The target is a competence protein from Weissella, possibly a single domain of it, and the binder is a 121-residue nanobody. The site is a patch of strands rich in aromatic and aliphatic side chains, bordered by loops and a few charged residues.

Target sequence: MCYFILHQTQATKQYGSSWVTDQNGHTIYFLRGQLSQYYYQLQIHDAKNMFLAEIKQLNTGIIPRFKIQSGERQLGSFGLALPMHEVIYIKRLNWVVFAHPKQRAYYIFKGRQVLLHSSLNQHQQLEINITQSKQQALLILIIAFLDRYQQTMMPLTLTQKLQLNYQQLALNPTFNPQFKSKHPVSSITFKSGEYHL

Starting nanobody: QVQLQESGGGLVQPGGSLRLSCAASGRIFSGDHMSWFRQAPGKEREFVATARWSDGSAFYADSVQGRFTVSRDNAKNTVYLQMNSLKPEDTAVYYCAITRWGLDGYLLSYWGQGTQVTVSS

The two are predicted to dock like this:
């Protein structure tokens, strides 16, 4: 059982960077991403700032789809289907995510096996428990992405989502998605040491 | 607190249909999800489908989308898996599960013992 904390500043909560520490407080991963001009994206990097994997949005519709990849190698994919967005199937990996957006709690299963459990601690940080170290960066990437997405996009009603898409189309017949807050599009890189449990 | 009993498995020819049932003894909460998993010989258990108990909304694995339908009957505390256009690769033991969120962010799960489905020409 490997224990991690996902850290995020308020300024980067929706559009910024975050980092992951192990049980000894050593930074082991950096997460960099944004809701860019067109698409949600999140990348995970190791403590030496080496790119490991990313989730990228594939389409701009109301029912978005995402792929999980490392460079050109596709590792999996998923969609956020209406009306059920609290259960997510990760294609190719055959993982199932159960999410509770209000509690900000998450489980990832492979068959009957629990791979990951995450929930909020007393300090409102996501605690992450992984039952085996294999693919831990990928597991962390998935829940970090879903938690960010569920806090920013899942509260929107169907009407609000349609209005967002309409505004994008109406403002730019050639498509321009920039409608809202000017969060800095930035990556915060932390140089820190240990990265292994 | 919840016990599950699957039934309706059996031997069927390719292209045929079966309906599995999963009867729950005990209380099912509106926030529960009822899921089907399957395990073929020599393979890991894999997700098949899930349904939200409160409204019956359903989600399916790609391999069964369009062929399988999950439904539930609140009065009977029962979930069903209608399996149509069955293929030999659908041969597996099918398991029913209930998942329930606790107040502390833990997920509880309850599993049935499984029912065998064999699709053979």
């Amino acid at each position: 059982m490997c224990y991690f904390i996902l850290h995020q500043t308020q300024a980067t909560k929706q559009y910024g960077s975050s980092w992951v520490t192990d049980q000894n407080g050593h930074t082991i991963y950096f997460l960099r991403g944004q809701l860019s001009q067109y698409y949600y994206q999140l990348q995970i990097h190791d403590a030496k700032n080496m790119f490991l994997a990313e989730i990228k949005q594939l389409n701009t519709g109301i029912i978005p789809r995402f792929k999980i990849q490392s460079g050109e190698r596709q590792l999996g994919s998923f969609g956020l289907a209406l009306p059920m967005h609290e259960v997510i199937y990760i294609k190719r990996l055959n993982w199932v995510v159960f999410a509770h957006p209000k509690q900000r709690a998450y489980y990832i299963f492979k068959g009957r096996q629990v791979l990951l459990h995450s929930s909020l601690n007393q300090h409102q940080q996501l605690e992450i428990n992984i039952t085996q170290s294999k693919q831990q960066a990928l597991l962390i990437l998935i829940i970090a992405f879903l938690d960010r997405y569920q806090q920013t996009m899942m509260p929107l009603t169907l009407t609000q989502k349609l209005q967002l898409n309409y505004q994008q189309l109406a403002l730019n017949p050639t498509f321009n998605p920039q409608f809202k807050s000017k969060h800095p599009v930035s990556s915060i890189t932390f140089k820190s040491g240990e990265y292994h449990l | 607190q919840v016990q599950l009993q699957e039934s309706g498995g059996g031997l069927v020819q390719p292209g045929g249909s079966l309906r599995l049932s999963c009867a729950a003894s005990g209380r099912i909460f509106s926030g529960d999800h009822m899921s089907w998993f399957r395990q073929a010989p020599g393979k890991e258990r894999e997700f098949v489908a899930t349904a939200r108990w409160s409204d019956g909304s359903a989600f399916y694995a790609d391999s069964v989308q369009g062929r399988f339908t999950v439904s539930r009957d609140n009065a009977k505390n029962t979930v069903y898996l209608q399996m149509n256009s069955l293929k030999p690769e659908d041969t597996a033991v099918y398991y029913c599960a209930i998942t329930r969120w606790g107040l502390d962010g833990y997920l509880l799960s309850y599993w049935g013992q499984g029912t065998q489905v064999t699709v053979s020409s």

Every structure and binding effect described here is computed, and nothing has been measured. Numbering runs sequentially along each chain and follows no antibody scheme. Each mutant is built on, and compared with, the working design, meaning the best one so far.

## Mutant 1: L107M

The binder's Leu107, in CDR3, lies against the target's Phe98, Tyr107 and Phe109 and hydrogen-bonds to that tyrosine through the backbone. With L107M, the predicted association improves, and the change is carried forward. Methionine keeps the same partners, while the binder's His33 and Thr50 lose touch with the target's Met84. A flexible side chain may settle more easily among the rings, but the contacts show no clear cause.

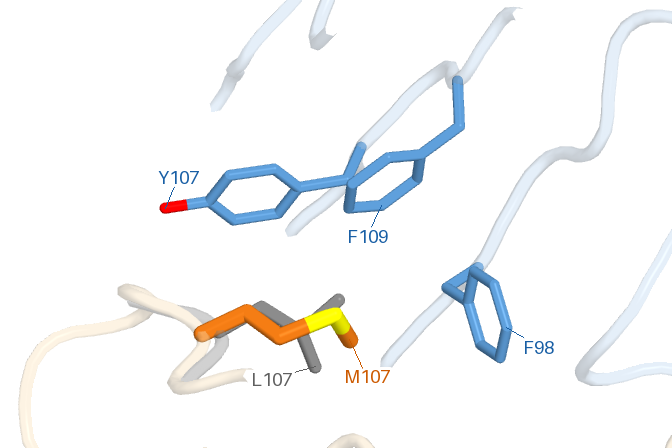
L107M beside the target's Phe98, Tyr107 and Phe109, with the old side chain gray, the new one orange and target residues blue. Only one of the repeated predictions is pictured each time, with dashes for its possible hydrogen bonds; the description keeps to bonds found in a majority of the models.

## Mutant 2: H33Y

His33, in the binder's CDR1, hydrogen-bonds to the target's Glu86 and also touches Val87 and Phe98. The model says H33Y strengthens the interface, so it joins the working design. Tyrosine retains these interactions, though a backbone hydrogen bond from the binder's Gly102 to the target's Gln103 disappears. The larger ring may cover this partly hydrophobic spot better.

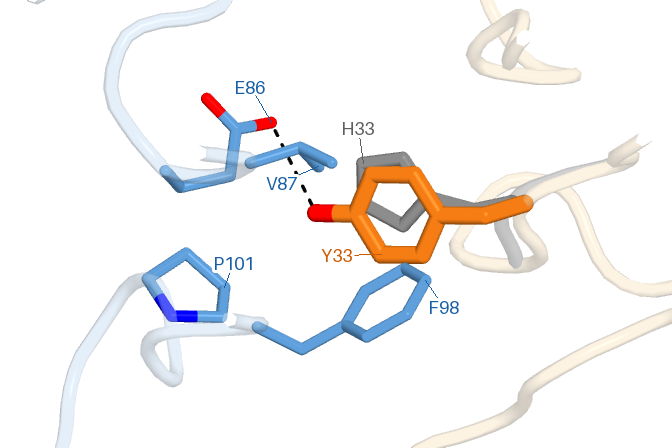
H33Y with the target's Glu86, Val87 and Phe98.

## Mutant 3: Y33H and T99V

Y33H reverts the binder's tyrosine beside the target's Glu86, Val87 and Phe98, while T99V replaces a CDR3 threonine touching that same phenylalanine. The pair is a large predicted setback and is dropped. Histidine still bonds to Glu86 but trades Val87 for Met84, and valine still meets Phe98. Given mutant 2, the reversion probably contributes, but valine's share is unknown.

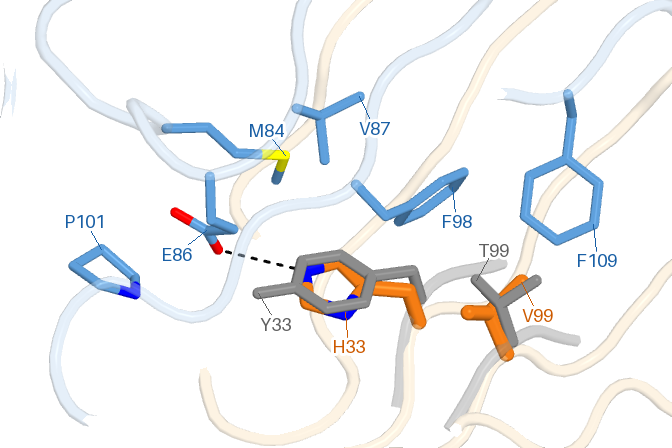
Y33H and T99V among the target's Met84, Glu86, Val87, Phe98 and Phe109.

## Mutant 4: Y33F and A51F

Y33F removes the binder hydroxyl near the target's Glu86, and A51F enlarges a CDR2 alanine that only grazes the target's Met84. From what the model says, the pair likely diminishes binding, and it is set aside. Phe33 keeps its neighbours and adds Met84 but loses the hydrogen bond. Phe51 adds bulk with hardly any contact. Either change could be responsible.

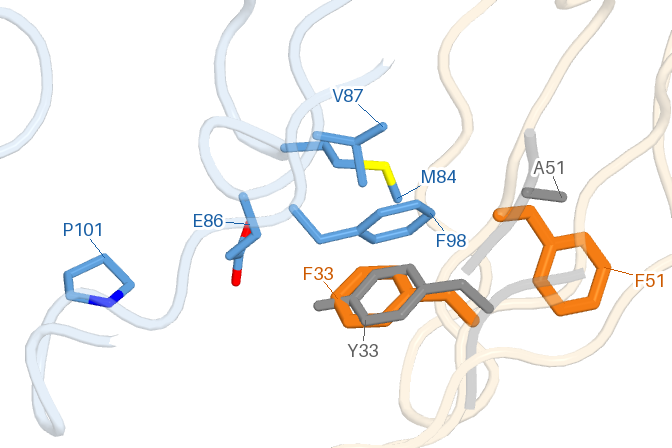
Y33F and A51F near the target's Met84, Glu86, Val87 and Phe98.

## Mutant 5: F59Y

The binder's Phe59, in CDR2, rests on the target's Met84 and Tyr89. F59Y scarcely alters predicted binding and is not kept. Tyrosine stays on Tyr89 and exchanges Met84 for Ala81, Val87 and Ile88. Its hydroxyl finds no hydrogen-bond partner on the target, which may be why the wider reach earns nothing.

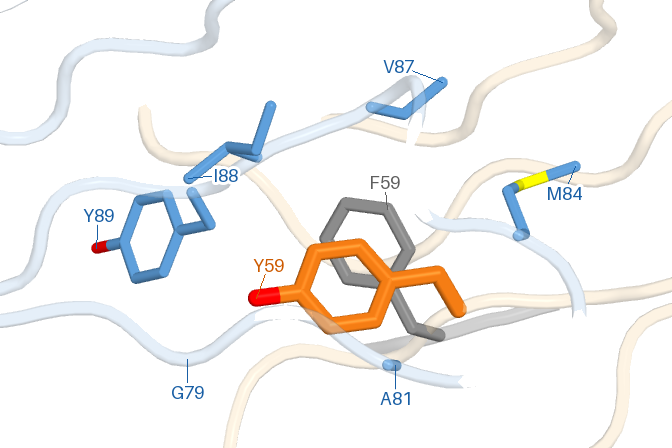
F59Y with the target's Ala81, Met84, Val87, Ile88 and Tyr89.

## Mutant 6: F59L and T99F

F59L shrinks the binder's ring beside the target's Met84 and Tyr89, and T99F puts a ring in place of the threonine touching the target's Phe98. Modelled binding improves, and both changes enter the working design. Leu59 lies along the target's Val87, Ile88 and Tyr89, while Phe99 reaches both Phe98 and Phe109. The binder's Phe37, Thr50 and Trp111 give up some contact. Better hydrophobic fit on the strands is a plausible reason, but neither change can be credited alone.

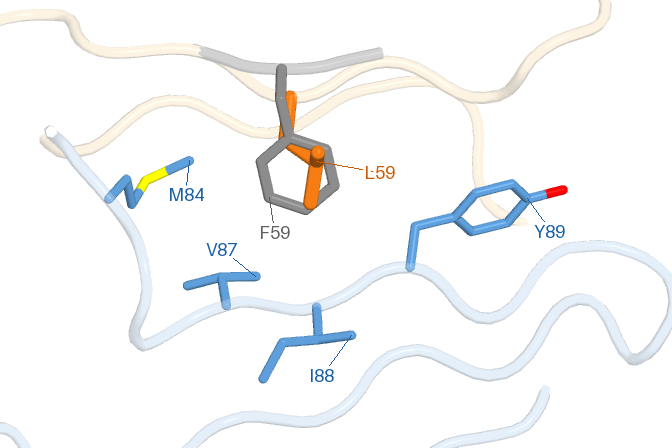
F59L with the target's Met84, Val87, Ile88 and Tyr89.

## Mutant 7: S57M

The binder's Ser57, in CDR2, touches the target's Met84. With S57M, the predicted association holds, and serine stays. Methionine also reaches the target's Pro83, and the binder shifts its pose. Extra hydrophobic contact on this loop apparently brings little.

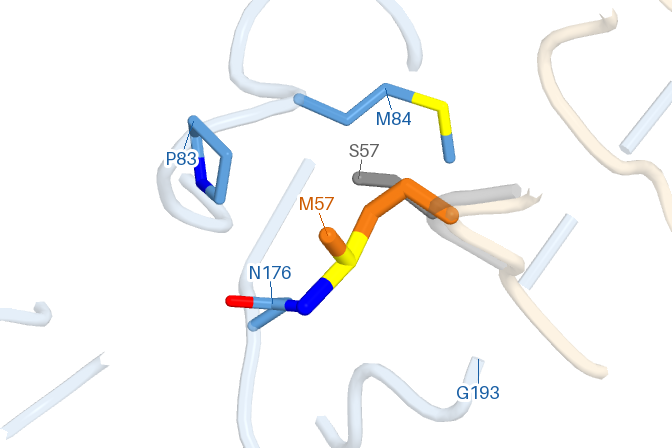
S57M near the target's Pro83 and Met84, with the old binder laid onto the new pose.

## Mutant 8: R52Y

Arg52, in the binder's CDR2, forms a salt bridge with the target's Glu86, hydrogen-bonds to the backbone of Pro83 and leans on Met84. The model says R52Y weakens the interface, so arginine remains. Tyrosine keeps only Met84, and the binder's Tyr33 also loses Glu86. New backbone hydrogen bonds from the binder's Arg45 and Phe47 to the target's Asn94 do not make up the difference. The likely cost is the loss of a long, positive side chain able to serve both a carboxylate and a backbone carbonyl.

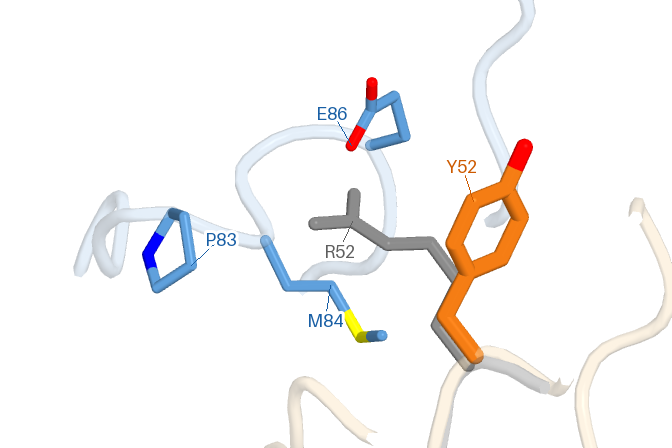
R52Y with the target's Pro83, Met84 and Glu86.

## Mutant 9: S57G

S57G removes the binder's small side chain beside the target's Met84. The prediction is neutral, and the change is not adopted. Glycine only brushes Met84, suggesting that the serine contact contributes little.

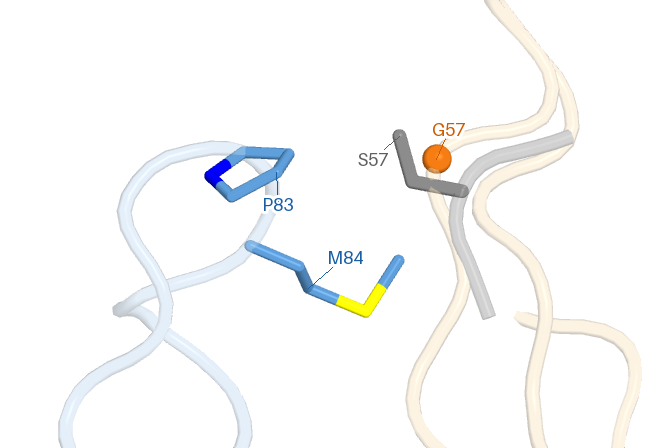
S57G near the target's Pro83 and Met84.

## Mutant 10: M107L

M107L restores the binder's original leucine where methionine meets the target's Phe98, Tyr107 and Phe109. By the model's account, this likely has no effect on binding, and methionine stays. Leucine makes the same contacts, including the backbone hydrogen bond. Methionine's earlier advantage may depend on its surroundings, which now include Phe99 on the binder, though the contacts do not settle this.

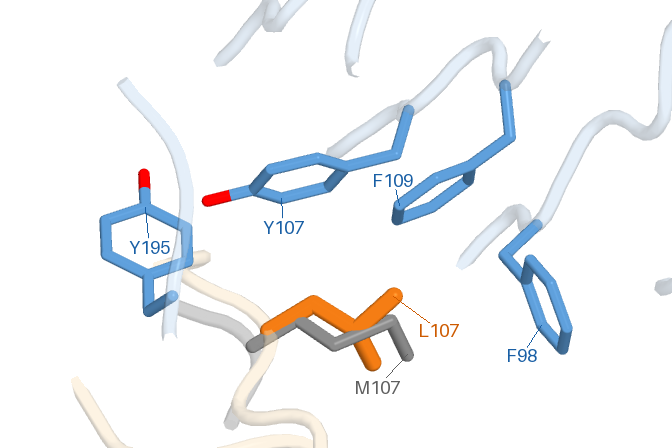
M107L with the target's Phe98, Tyr107 and Phe109, with the old binder laid onto the new pose.

## Mutant 11: R52W and L59V

R52W replaces the binder's arginine at the target's Pro83, Met84 and Glu86, and L59V shortens the leucine along Val87, Ile88 and Tyr89. The computed result is a regression from the working design, and both are discarded. The pose shifts, Trp52 retains only Met84, and Val59 only Val87. Losing the salt bridge fits mutant 8, but the reduced strand coverage may also matter.

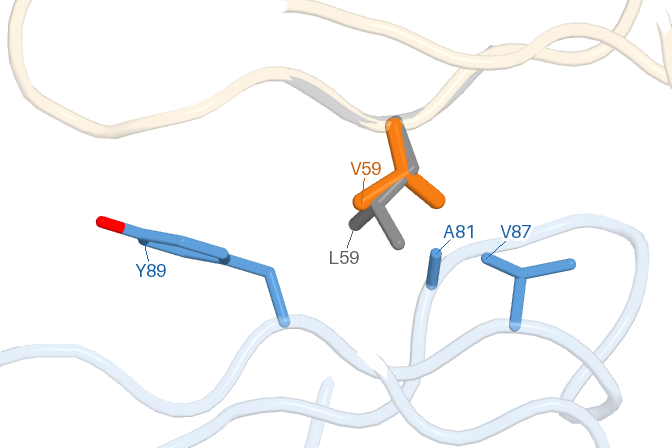
L59V near the target's Ala81, Val87 and Tyr89, with the old binder laid onto the new pose.

## Mutant 12: D104N

The binder's Asp104, in CDR3, sits just within reach of the target's Gln103 and Ser119. Predicted binding holds steady with D104N, which is not retained. Asparagine is equally peripheral, so the negative charge seems to matter little.

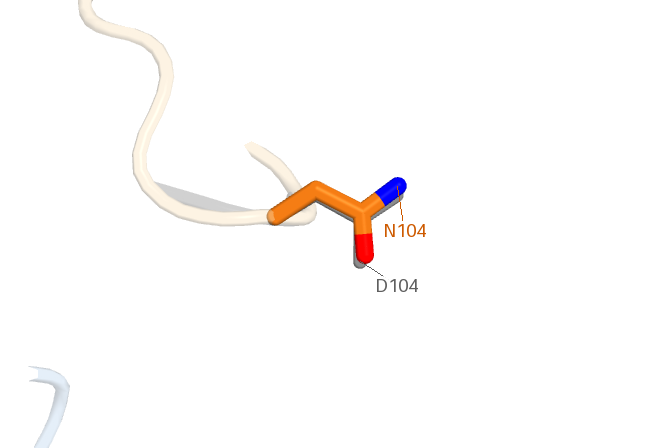
D104N, with no target residue close enough to be drawn.

## Mutant 13: Y33F

The binder's Tyr33 now touches the target's Met84, Glu86, Val87 and Phe98 and hydrogen-bonds to the glutamate. With Y33F alone, the modelled association holds, and tyrosine stays. Phenylalanine keeps every neighbour without the hydrogen bond, so the hydroxyl appears dispensable here. That casts suspicion on A51F in mutant 4, although the working design has changed since then.

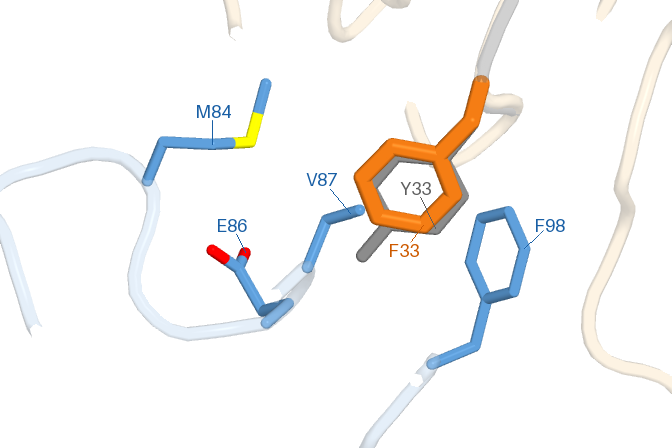
Y33F with the target's Met84, Glu86, Val87 and Phe98, with the old binder laid onto the new pose.

## Mutant 14: Y33Q and S57V

Y33Q removes the binder's ring from the target's Met84, Glu86, Val87 and Phe98, and S57V replaces the serine beside Met84. The model says the pair leaves the interface about as strong, and neither is kept. Gln33 loses Glu86 but retains the hydrophobic neighbours, Val57 adds Pro83, and the binder's Thr50 regains Val87. A ring at position 33 is apparently not essential, though the other contacts may be compensating.

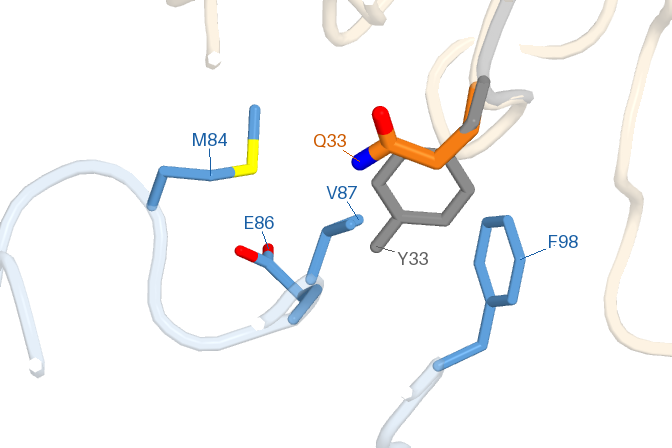
Y33Q with the target's Met84, Glu86, Val87 and Phe98.

## Mutant 15: D104K

D104K reverses the charge of the binder's aspartate on the fringe of the target's Gln103 and Ser119. The predicted effect is neutral, and aspartate remains. Lysine only skims Ser119, so this side chain is probably too far out for its charge to count.

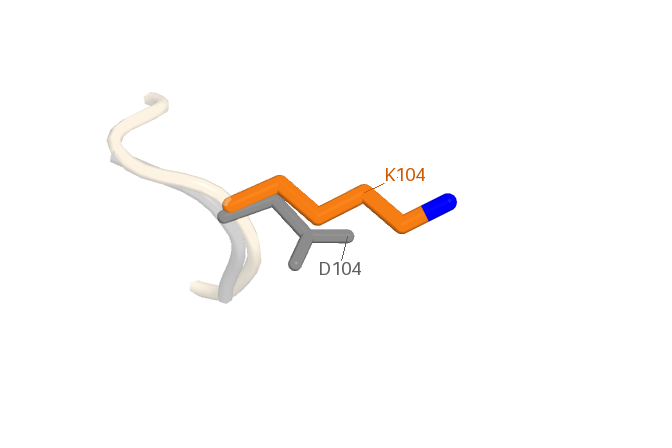
D104K, with no target residue near enough to be shown.

## Mutant 16: R52Y and W101F

R52Y again replaces the binder's arginine at the target's Pro83, Met84 and Glu86. W101F shrinks a CDR3 tryptophan that spans the target's Phe98, Ala99, His100, Ala105, Tyr106 and Tyr107. According to the model, the pair likely diminishes binding, and it is dropped. Tyr52 hardly reaches Met84, the binder's Tyr33 loses Glu86, and Phe101 misses the target's Tyr106. Because R52Y is unfavorable by itself, the effect of W101F remains unclear.

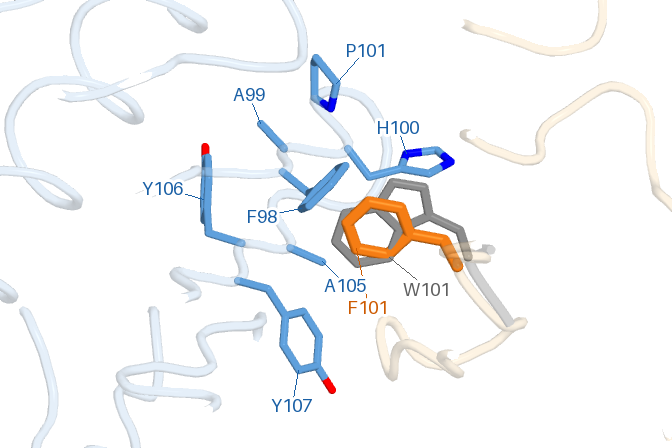
W101F among the target's Phe98, Ala99, His100, Ala105, Tyr106 and Tyr107.

## The final design

The best design overall is mutant 6, carrying H33Y, F59L, T99F and L107M. Its predicted binding is far better than the start's, and the model is confident in its interface.

Final sequence: QVQLQESGGGLVQPGGSLRLSCAASGRIFSGDYMSWFRQAPGKEREFVATARWSDGSALYADSVQGRFTVSRDNAKNTVYLQMNSLKPEDTAVYYCAIFRWGLDGYMLSYWGQGTQVTVSS

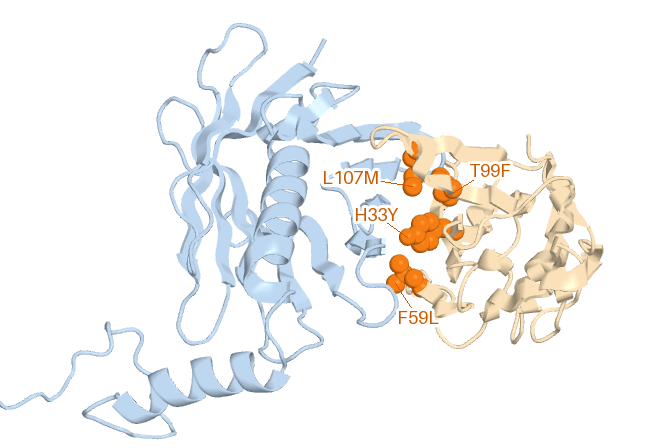
The whole final complex, with the target pale blue, the binder pale orange and side chains that differ from the start as orange spheres.

## What this target wants

The predictions favor hydrophobic cover over the target's strands. The binder's Phe99, Trp101 and methionine or leucine at 107 gather around the target's Phe98, Tyr107 and Phe109, while Leu59 follows Val87 to Tyr89. Phe99 and Leu59 are supported only as a pair, and Trp101 by its broad contacts. At binder position 33, tyrosine is favored over histidine, and phenylalanine does as well in the final design.

The clearest polar preference is for the binder's Arg52, facing the target's Glu86 and Pro83 backbone. In the framework, Glu44 and Asp62 form modelled salt bridges with the target's Lys110 and Lys91, and Arg45 sits near the like-charged Arg112, but none of these is varied.

The predictions argue against an aromatic at binder position 52 or histidine at 33, and suggest caution with bulk at 51 and valine at 59 or 99, each seen only in a losing pair. Positions 57 and 104 tolerate varied side chains but offer no predicted gain.